Designing a minibinder for an integron-associated effector binding protein

The target is an integron-associated effector binding protein domain-containing protein from Bacillales; the sequence used here may be just one domain of it. Its binding site consists mostly of beta strands and loops, with a mixture of hydrophobic and charged side chains.

Target sequence: MKVREESLILQNVITVEEIIQHEEWFKPVLGLQRNLVNEDIYYTSPVVFKIEEIDNEPNFGKYTYYIGLNTPVELAEDAGFEQQDVVQIGPAIWVRCAEIDELDEAYELLENYAKERGWELEPAFYHVTFDLFDDVIMDVYAVVKGADIESWS

Starting minibinder, 81 residues: MKLKVGDEVFDVETQEDFDKFVKKVFGLEPDEDVKIMLNAFEKDGKYFVILFAIKNGYFKGSAEVEVENRKDAEIVISKFR

Here is the predicted structure of the unmutated complex.
């Protein structure tokens, strides 16, 4: 895995938060990918998610899912959805995981990369998901605290 | 191979063909570059690749590309992976 320095910016973002078992991370992704495509409204990004730990619940996490759209939308009568004009994941460092089993290695690599440079990372990682038929690939992003995104080029 | 976007069909074989295809589909200037991310899936016996265009970290758009078979989808994946 090779660490890269690059930010990611999503626009017209729908956000969903769920408390789920770690092994079930994919279920909300499938729901989001299915429900927003039509002639006038379609998604412009893959699904991105962030995981936050829950005290004393090692098998569960607070998952936040993000998907960018081509246009702002109003989600009438929806509960649990949030809309943002922009979600900025940056300034960031990232690595590509070819397999889900590489996630722990990816986290260590990003932490070590930041440590070598005297950078502090925000505690949660963002996962950009790529479904390739039966395979899943993830780009794992870590946000660097206190850095200006425009100084990263 | 044949790539279908909406009602348009494109014949692509070389890397240059794929580069021109991307520029036409996303309306890019000849010297403009984007990064491509993608998803691949099967629906109702048909094979699709969704391309996501990224410029300077911004997701600029997406295109749903139908291909004739899984082998062609895997070739498209290999061109942008």
């Amino acid at each position: 895995m090779k660490v890269r320095e690059e930010s990611l910016i999503l626009q017209n973002v729908i956000t969903v938060e769920e408390i789920i078992q770690h092994e079930e991370w994919f279920k909300p992704v499938l729901g989001l990918q299915r429900n927003l495509v039509n002639e006038d409204i379609y998604y412009t990004s893959p699904v991105v998610f962030k995981i936050e730990e829950i005290d004393n619940e090692p098998n569960f996490g607070k998952y936040t899912y993000y998907i960018g759209l081509n246009t702002p939308v109003e989600l009438a009568e929806d509960a649990g959805f949030e809309q943002q004009d922009v979600v900025q994941i940056g300034p960031a460092i990232w690595v590509r995981c070819a397999e889900i089993d590489e996630l722990d290695e990816a986290y260590e690599l990003l932490e070590n990369y930041a440590k070598e440079r005297g950078w502090e990372l925000e505690p949660a990682f963002y996962h950009v998901t790529f479904d390739l038929f039966d395979d899943v690939i993830m780009d794992v992003y870590a946000v660097v605290k206190g850095a200006d995104i425009e100084s990263w080029s | 191979m044949k790539l279908k976007v909406g009602d348009e069909v494109f014949d692509v074989e070389t890397q240059e063909d794929f580069d021109k295809f991307v520029k036409k589909v996303f309306g890019l200037e000849p010297d403009e570059d984007v990064k491509i991310m993608l998803n691949a899936f099967e629906k109702d016996g048909k094979y699709f690749v969704i391309l996501f265009a990224i410029k300077n970290g911004y997701f600029k758009g997406s295109a749903e590309v139908e291909v004739e078979n899984r082998k062609d989808a895997e070739i498209v994946i290999s061109k942008f992976r």

All structures and binding effects described here are predictions, not measurements. Each step mutates the baseline, the best design so far, and is judged against it.

1. Binding-wise, the N39W variant is predicted to be improved. Asn39, on binder strand 3, hydrogen-bonds to the backbone of target Asp131. Tryptophan trades that bond for packing against target Gln33, Tyr43 and Asp131, and the broad ring plausibly buries more surface. Elsewhere, binder Lys35 gains a salt bridge to target Asp139, although binder Ala40 loses a backbone hydrogen bond to target Phe133. N39W enters the baseline.

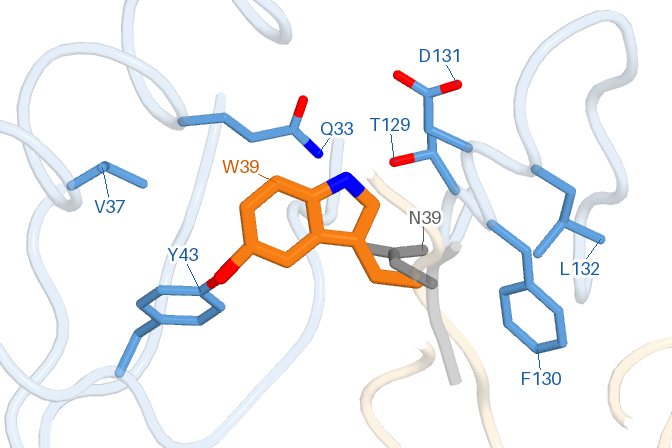
N39W near target Gln33, Tyr43 and Asp131, with the old side chain in gray, the new one in orange and target residues in blue. These views use one predicted model apiece and draw its polar contacts as dashes; the text goes by what most predictions agree on, which may be fewer bonds.

2. Try L38G, and binding to the target drops sharply, per model. Binder Leu38, also on strand 3, rests against target Phe130 and Leu132, whereas glycine only grazes Phe130. The likely cost is lost cover over this hydrophobic patch, perhaps with a floppier strand. The baseline keeps leucine.

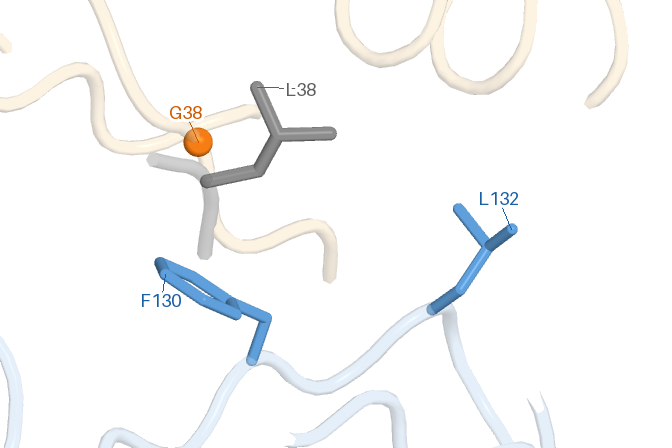
L38G beside target Phe130 and Leu132.

3. L38P with F59R likely disfavors complex formation, and strongly. Proline keeps contact with target Phe130 but loses Leu132. On binder strand 5, Phe59 lies across target Leu8, Leu10, Thr44, Ser45 and Pro46, of which arginine retains only Thr44. Proline suits strands poorly, and a charge suits this largely nonpolar surface poorly, so either could be responsible. Neither is kept.

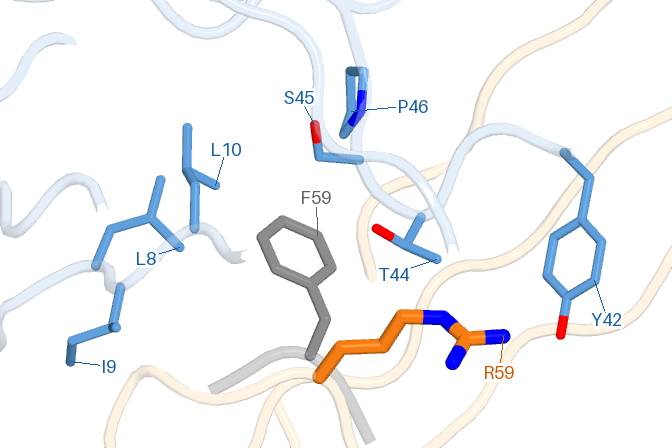
F59R with target Leu8, Leu10, Thr44, Ser45 and Pro46.

4. Status of I36L: predicted affinity greatly diminished versus the baseline. Binder Ile36, on strand 3, hydrogen-bonds to target Arg96 through its backbone; with leucine, the binder cannot be placed reliably on the target. The contacts do not explain this, since leucine offers the same backbone. Isoleucine's stronger preference for strands may matter, and it stays.

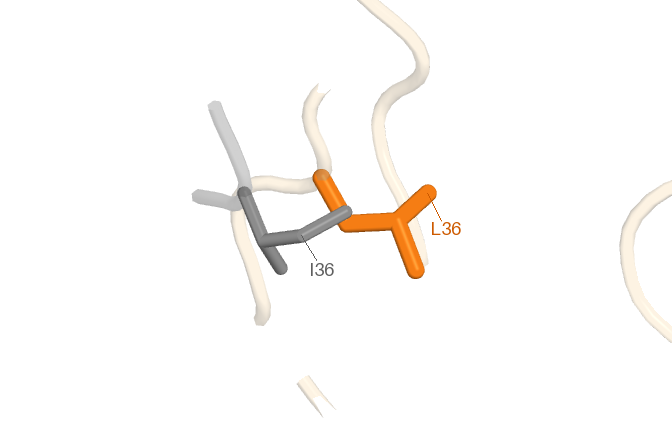
I36L, with no target residue near enough to be drawn.

5. The thing to know about K35L with R70I is that the pair greatly weakens the modelled interaction. Binder Lys35 lies against target Trp94, forms a salt bridge with Asp139 and hydrogen-bonds to Tyr141, despite the nearby positive charge of Arg96. Arg70, on binder helix 2, meets target Phe133 and pairs with Asp134. The variant yields no trustworthy complex. Losing partners for the target's aspartates is a reasonable explanation, though the mutations cannot be judged separately. Both are discarded.

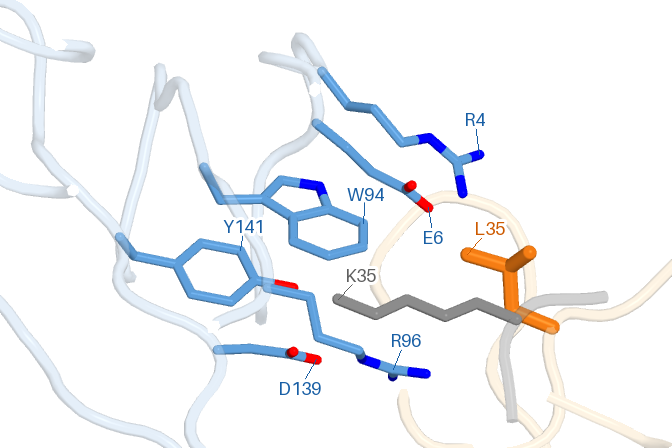
K35L among target Trp94, Arg96, Asp139 and Tyr141.

6. Binding-wise, the E42V variant is predicted to be severely impaired. Glu42, on binder strand 3, only brushes target Phe133, yet with valine the binder's placement becomes uncertain. So slight a contact does not account for the result; an effect on the binder's own fold or charge is possible. Glutamate remains.

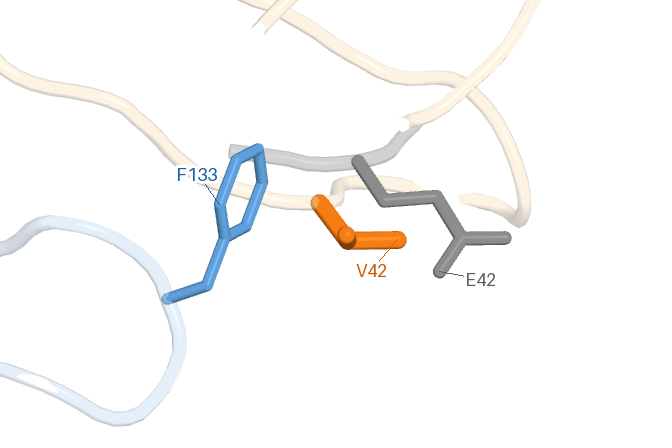
E42V next to target Phe133.

7. Try A40W with G57S, and binding falls steeply, per model. Binder Ala40 pairs backbone to backbone with target Asp131 and nestles against Leu132 and Phe133. Tryptophan still contacts Asp131 and Phe133, but loses Leu132 and the backbone pairing. In a binder loop, Ser57 preserves glycine's backbone bond to target Ile9 and adds a hydrogen bond to the backbone of Ser7. Crowding at position 40 is a plausible cause, but serine is not tested alone. The baseline takes neither.

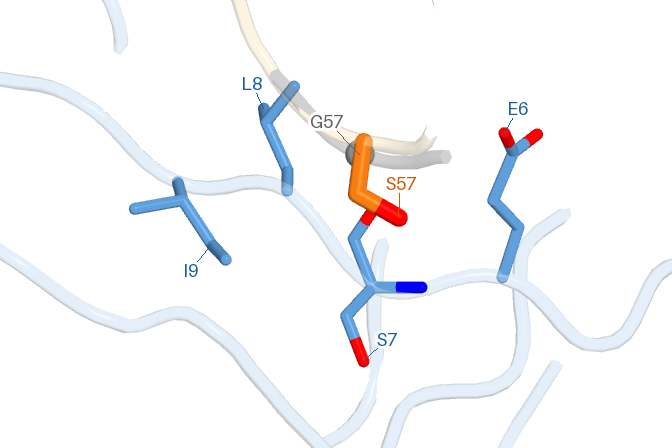
G57S alongside target Glu6, Ser7, Leu8 and Ile9.

8. A40M likely disfavors complex formation by a wide margin. Where binder Ala40 fits closely against target Asp131, Leu132 and Phe133, methionine leaves no dependable bound arrangement to inspect. This single mutation supports the inference that there is little room where the two backbones meet. Alanine is retained.

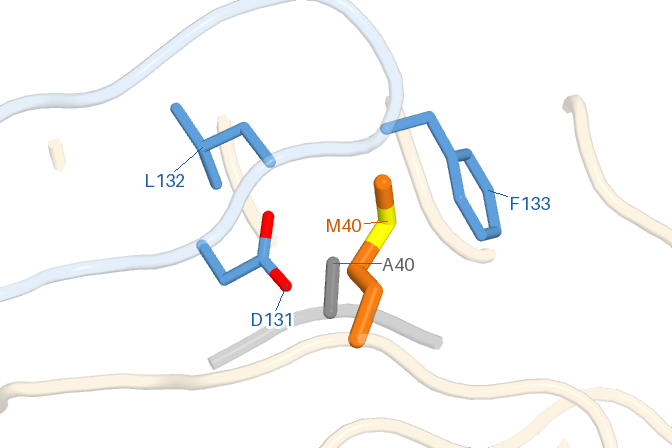
A40M near target Asp131, Leu132 and Phe133.

9. Status of W39S with F59L: computed affinity diminished versus the baseline. Binder Ser39 hydrogen-bonds to the backbone of target Asp131 but gives up tryptophan's contacts with Gln33 and Tyr43. Binder Leu59 keeps most of phenylalanine's neighbors, losing target Thr44 and gaining a backbone bond to Ile9. Binder Lys35 also swaps its salt bridge from target Asp139 to Glu6. Reduced packing at either mutated position could contribute, and the pair is set aside.

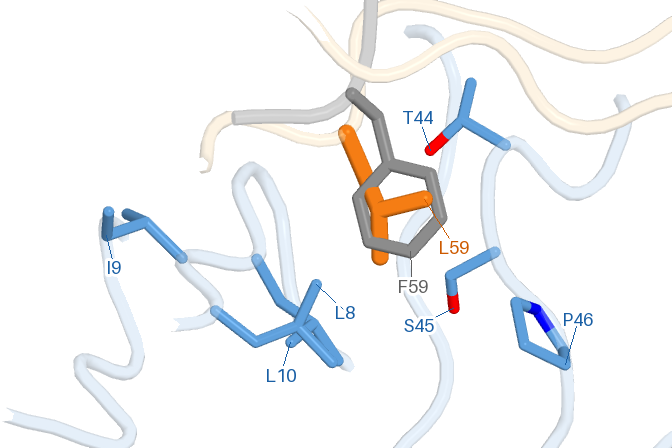
F59L with target Leu8, Ile9, Leu10, Thr44 and Pro46.

10. The thing to know about A40G is that it markedly weakens the predicted interaction. Glycine keeps the backbone bond to target Asp131 but loses alanine's packing against Leu132 and Phe133. Taken with steps 7 and 8, this suggests that binder position 40 has room for a methyl group and needs that room filled. Ala40 stays.

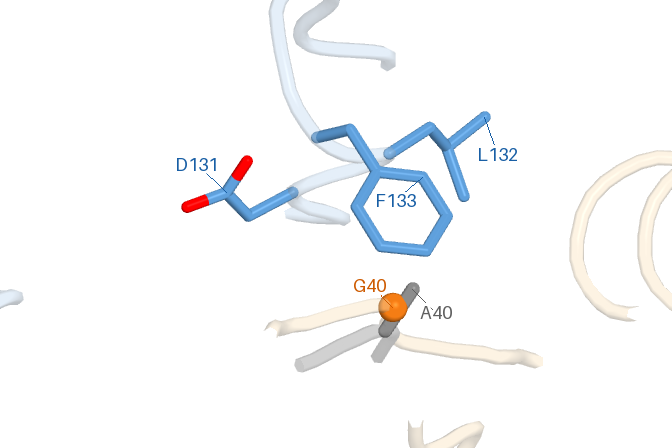
A40G beside target Asp131, Leu132 and Phe133.

11. Binding-wise, the R81F variant is heavily impaired in the model. Arg81, the binder's last residue, forms a salt bridge with target Asp135 and leans on Ile137. Phenylalanine touches target Arg96, Phe130, Leu132 and Ile137, but the salt bridge disappears, as does the bond from binder Ile36 to target Arg96. Wider packing apparently fails to repay these polar losses, and arginine is kept.

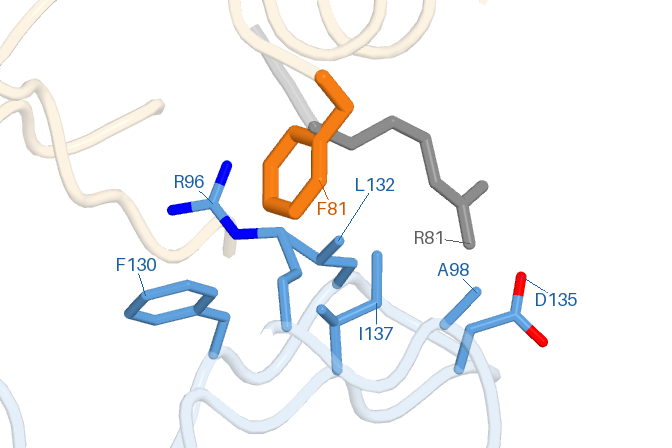
R81F among target Arg96, Phe130, Leu132, Asp135 and Ile137.

12. Try L38G with I54Y, and binding to the target rises, per model. On binder strand 4, Ile54 scarcely reaches target Leu8. Tyrosine settles against target Leu8, Leu10 and Thr44 and hydrogen-bonds to the Thr44 backbone. Binder Gly38 again surrenders leucine's packing, making only glancing contacts, while binder Trp39 now reaches target Pro46. Since L38G alone fares far worse on this same baseline, the gain points to I54Y, whose ring and hydroxyl seem to suit a hydrophobic patch edged by accessible backbone. Both mutations join N39W in the baseline.

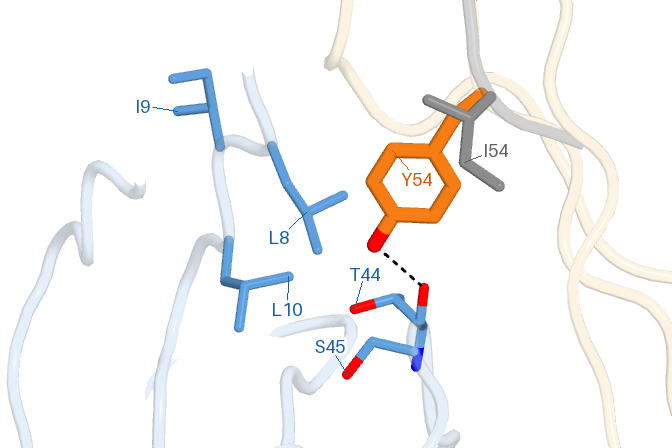
I54Y with target Leu8, Leu10 and Thr44.

13. M37V with F41M likely disfavors complex formation to a large degree. On binder strand 3, Val37 touches target Pro46 and Phe130 just as methionine does, and position 41 stays at the fringe of target Phe133. Binder Tyr54 loses contact with target Leu10, but that hardly explains so large a drop, and neither mutation can be singled out. The baseline is unchanged.

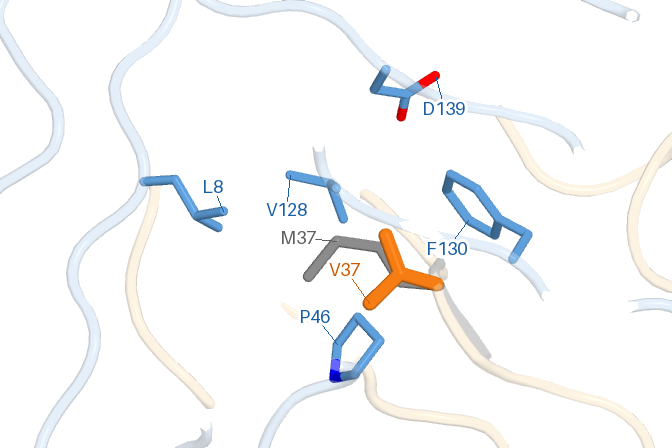
M37V near target Leu8, Pro46, Val128 and Phe130.

14. Status of Y54E: expected affinity far below that of the baseline. Glutamate loses tyrosine's packing against target Leu8, Leu10 and Thr44, along with the hydrogen bond to the Thr44 backbone. It also brings a negative charge close to target Glu6. Lost burial and repulsion probably act together, reinforcing the reading of step 12. Binder Tyr54 stays.

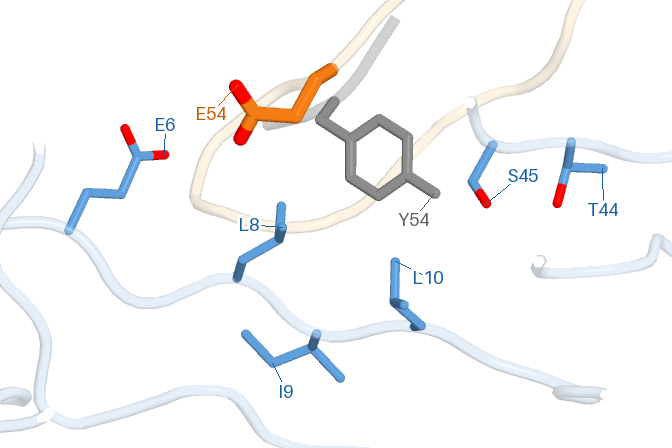
Y54E with target Glu6, Leu8, Leu10 and Thr44.

15. The thing to know about E32D with F80I is that the pair leaves the predicted interaction about the same. Both sit in binder loops. Position 32 has no persistent target contact with either acid, and position 80 hydrogen-bonds to target Arg96 through its backbone with either side chain, which may explain the tolerance. With no clear gain, neither is carried forward.

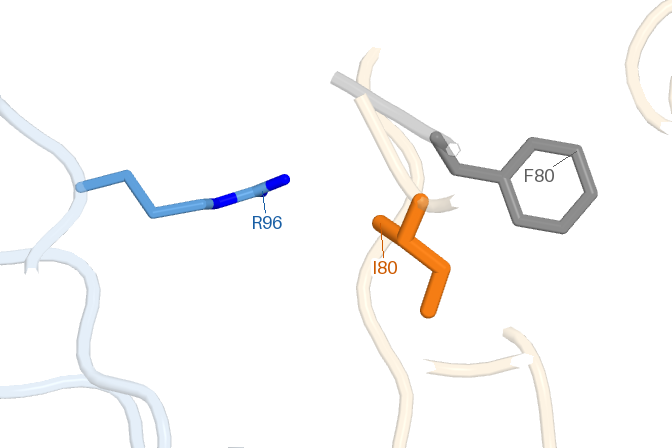
F80I beside target Arg96.

16. Binding-wise, the K35Y variant is predicted to be essentially unchanged. Tyrosine keeps lysine's contact with target Trp94 and replaces the Asp139 salt bridge with packing and hydrogen bonds to Asp139 and Tyr141. It also removes a positive charge near target Arg96. These effects may balance, suggesting that binder position 35 can do without charge if it still offers a hydrogen-bonding group. The baseline keeps lysine.

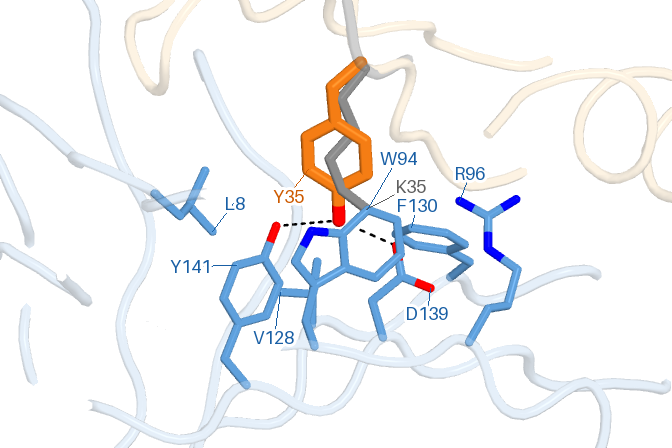
K35Y among target Trp94, Arg96, Asp139 and Tyr141.

17. Try W39N, and modelled binding rises. Restoring asparagine gives up packing against target Gln33, Tyr43 and Pro46, but keeps contact with Asp131 and recovers the hydrogen bond to its backbone. Binder Phe80 also gains contact with target Phe130. The preference is the reverse of that in step 1, and the difference is that the binder now carries Gly38 and Tyr54. These may seat the strand so that the hydrogen bond is worth more than the large ring. W39N is adopted.

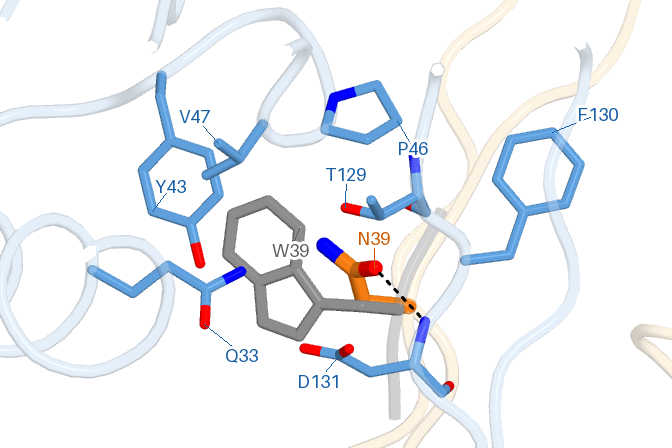
W39N near target Gln33, Tyr43, Pro46 and Asp131.

The best design overall is that of step 17. It differs from the start only by L38G and I54Y, has a confidently modelled interface, and is predicted to bind far better.

Final sequence: MKLKVGDEVFDVETQEDFDKFVKKVFGLEPDEDVKIMGNAFEKDGKYFVILFAYKNGYFKGSAEVEVENRKDAEIVISKFR

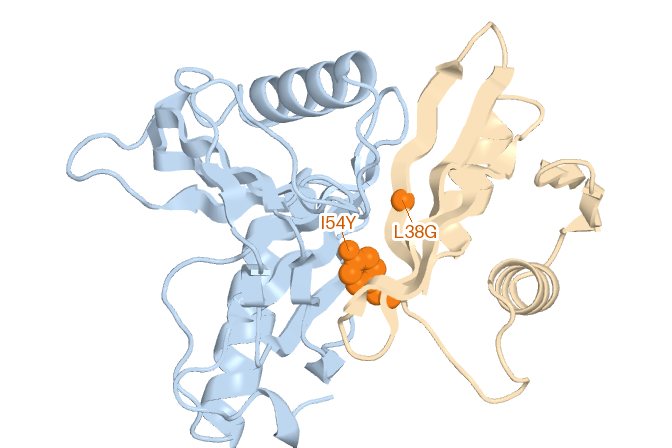
The whole final complex, with the target in pale blue, the binder in pale orange and the side chains that differ from the start as orange spheres.

The predictions favor a binder that covers the target's Leu8, Leu10 and Tyr43 to Pro46 surface with aromatic side chains. Binder Tyr54 is the best-supported example, combining ring packing with a hydrogen bond to the target backbone, and binder Phe52 and Phe59 share this region. Nearby, binder Gly57 and Tyr58 engage target Ile9.

Along target Phe130 to Asp135, the predictions favor a close fit by binder strand 3: Met37 against target Phe130, and alanine, neither larger nor smaller, at position 40. Binder position 39 depends on context, preferring tryptophan with Leu38 and Ile54 but asparagine with Gly38 and Tyr54. Gly38 itself succeeds only alongside Tyr54 and is not shown to be a benefit. Binder Tyr47, Arg70, Ala73 and Ile77 complete the cover over target Leu132 and Phe133.

Near the target's aspartates, the predictions favor polar partners: lysine or tyrosine at binder position 35, arginine at 81 and, less certainly, arginine at 70. They disfavor an acid at binder position 54 and purely hydrophobic replacements for those polar partners. They also counsel caution along binder strand 3, where replacing Ile36 or Glu42 can be costly even though those side chains have little contact with the target.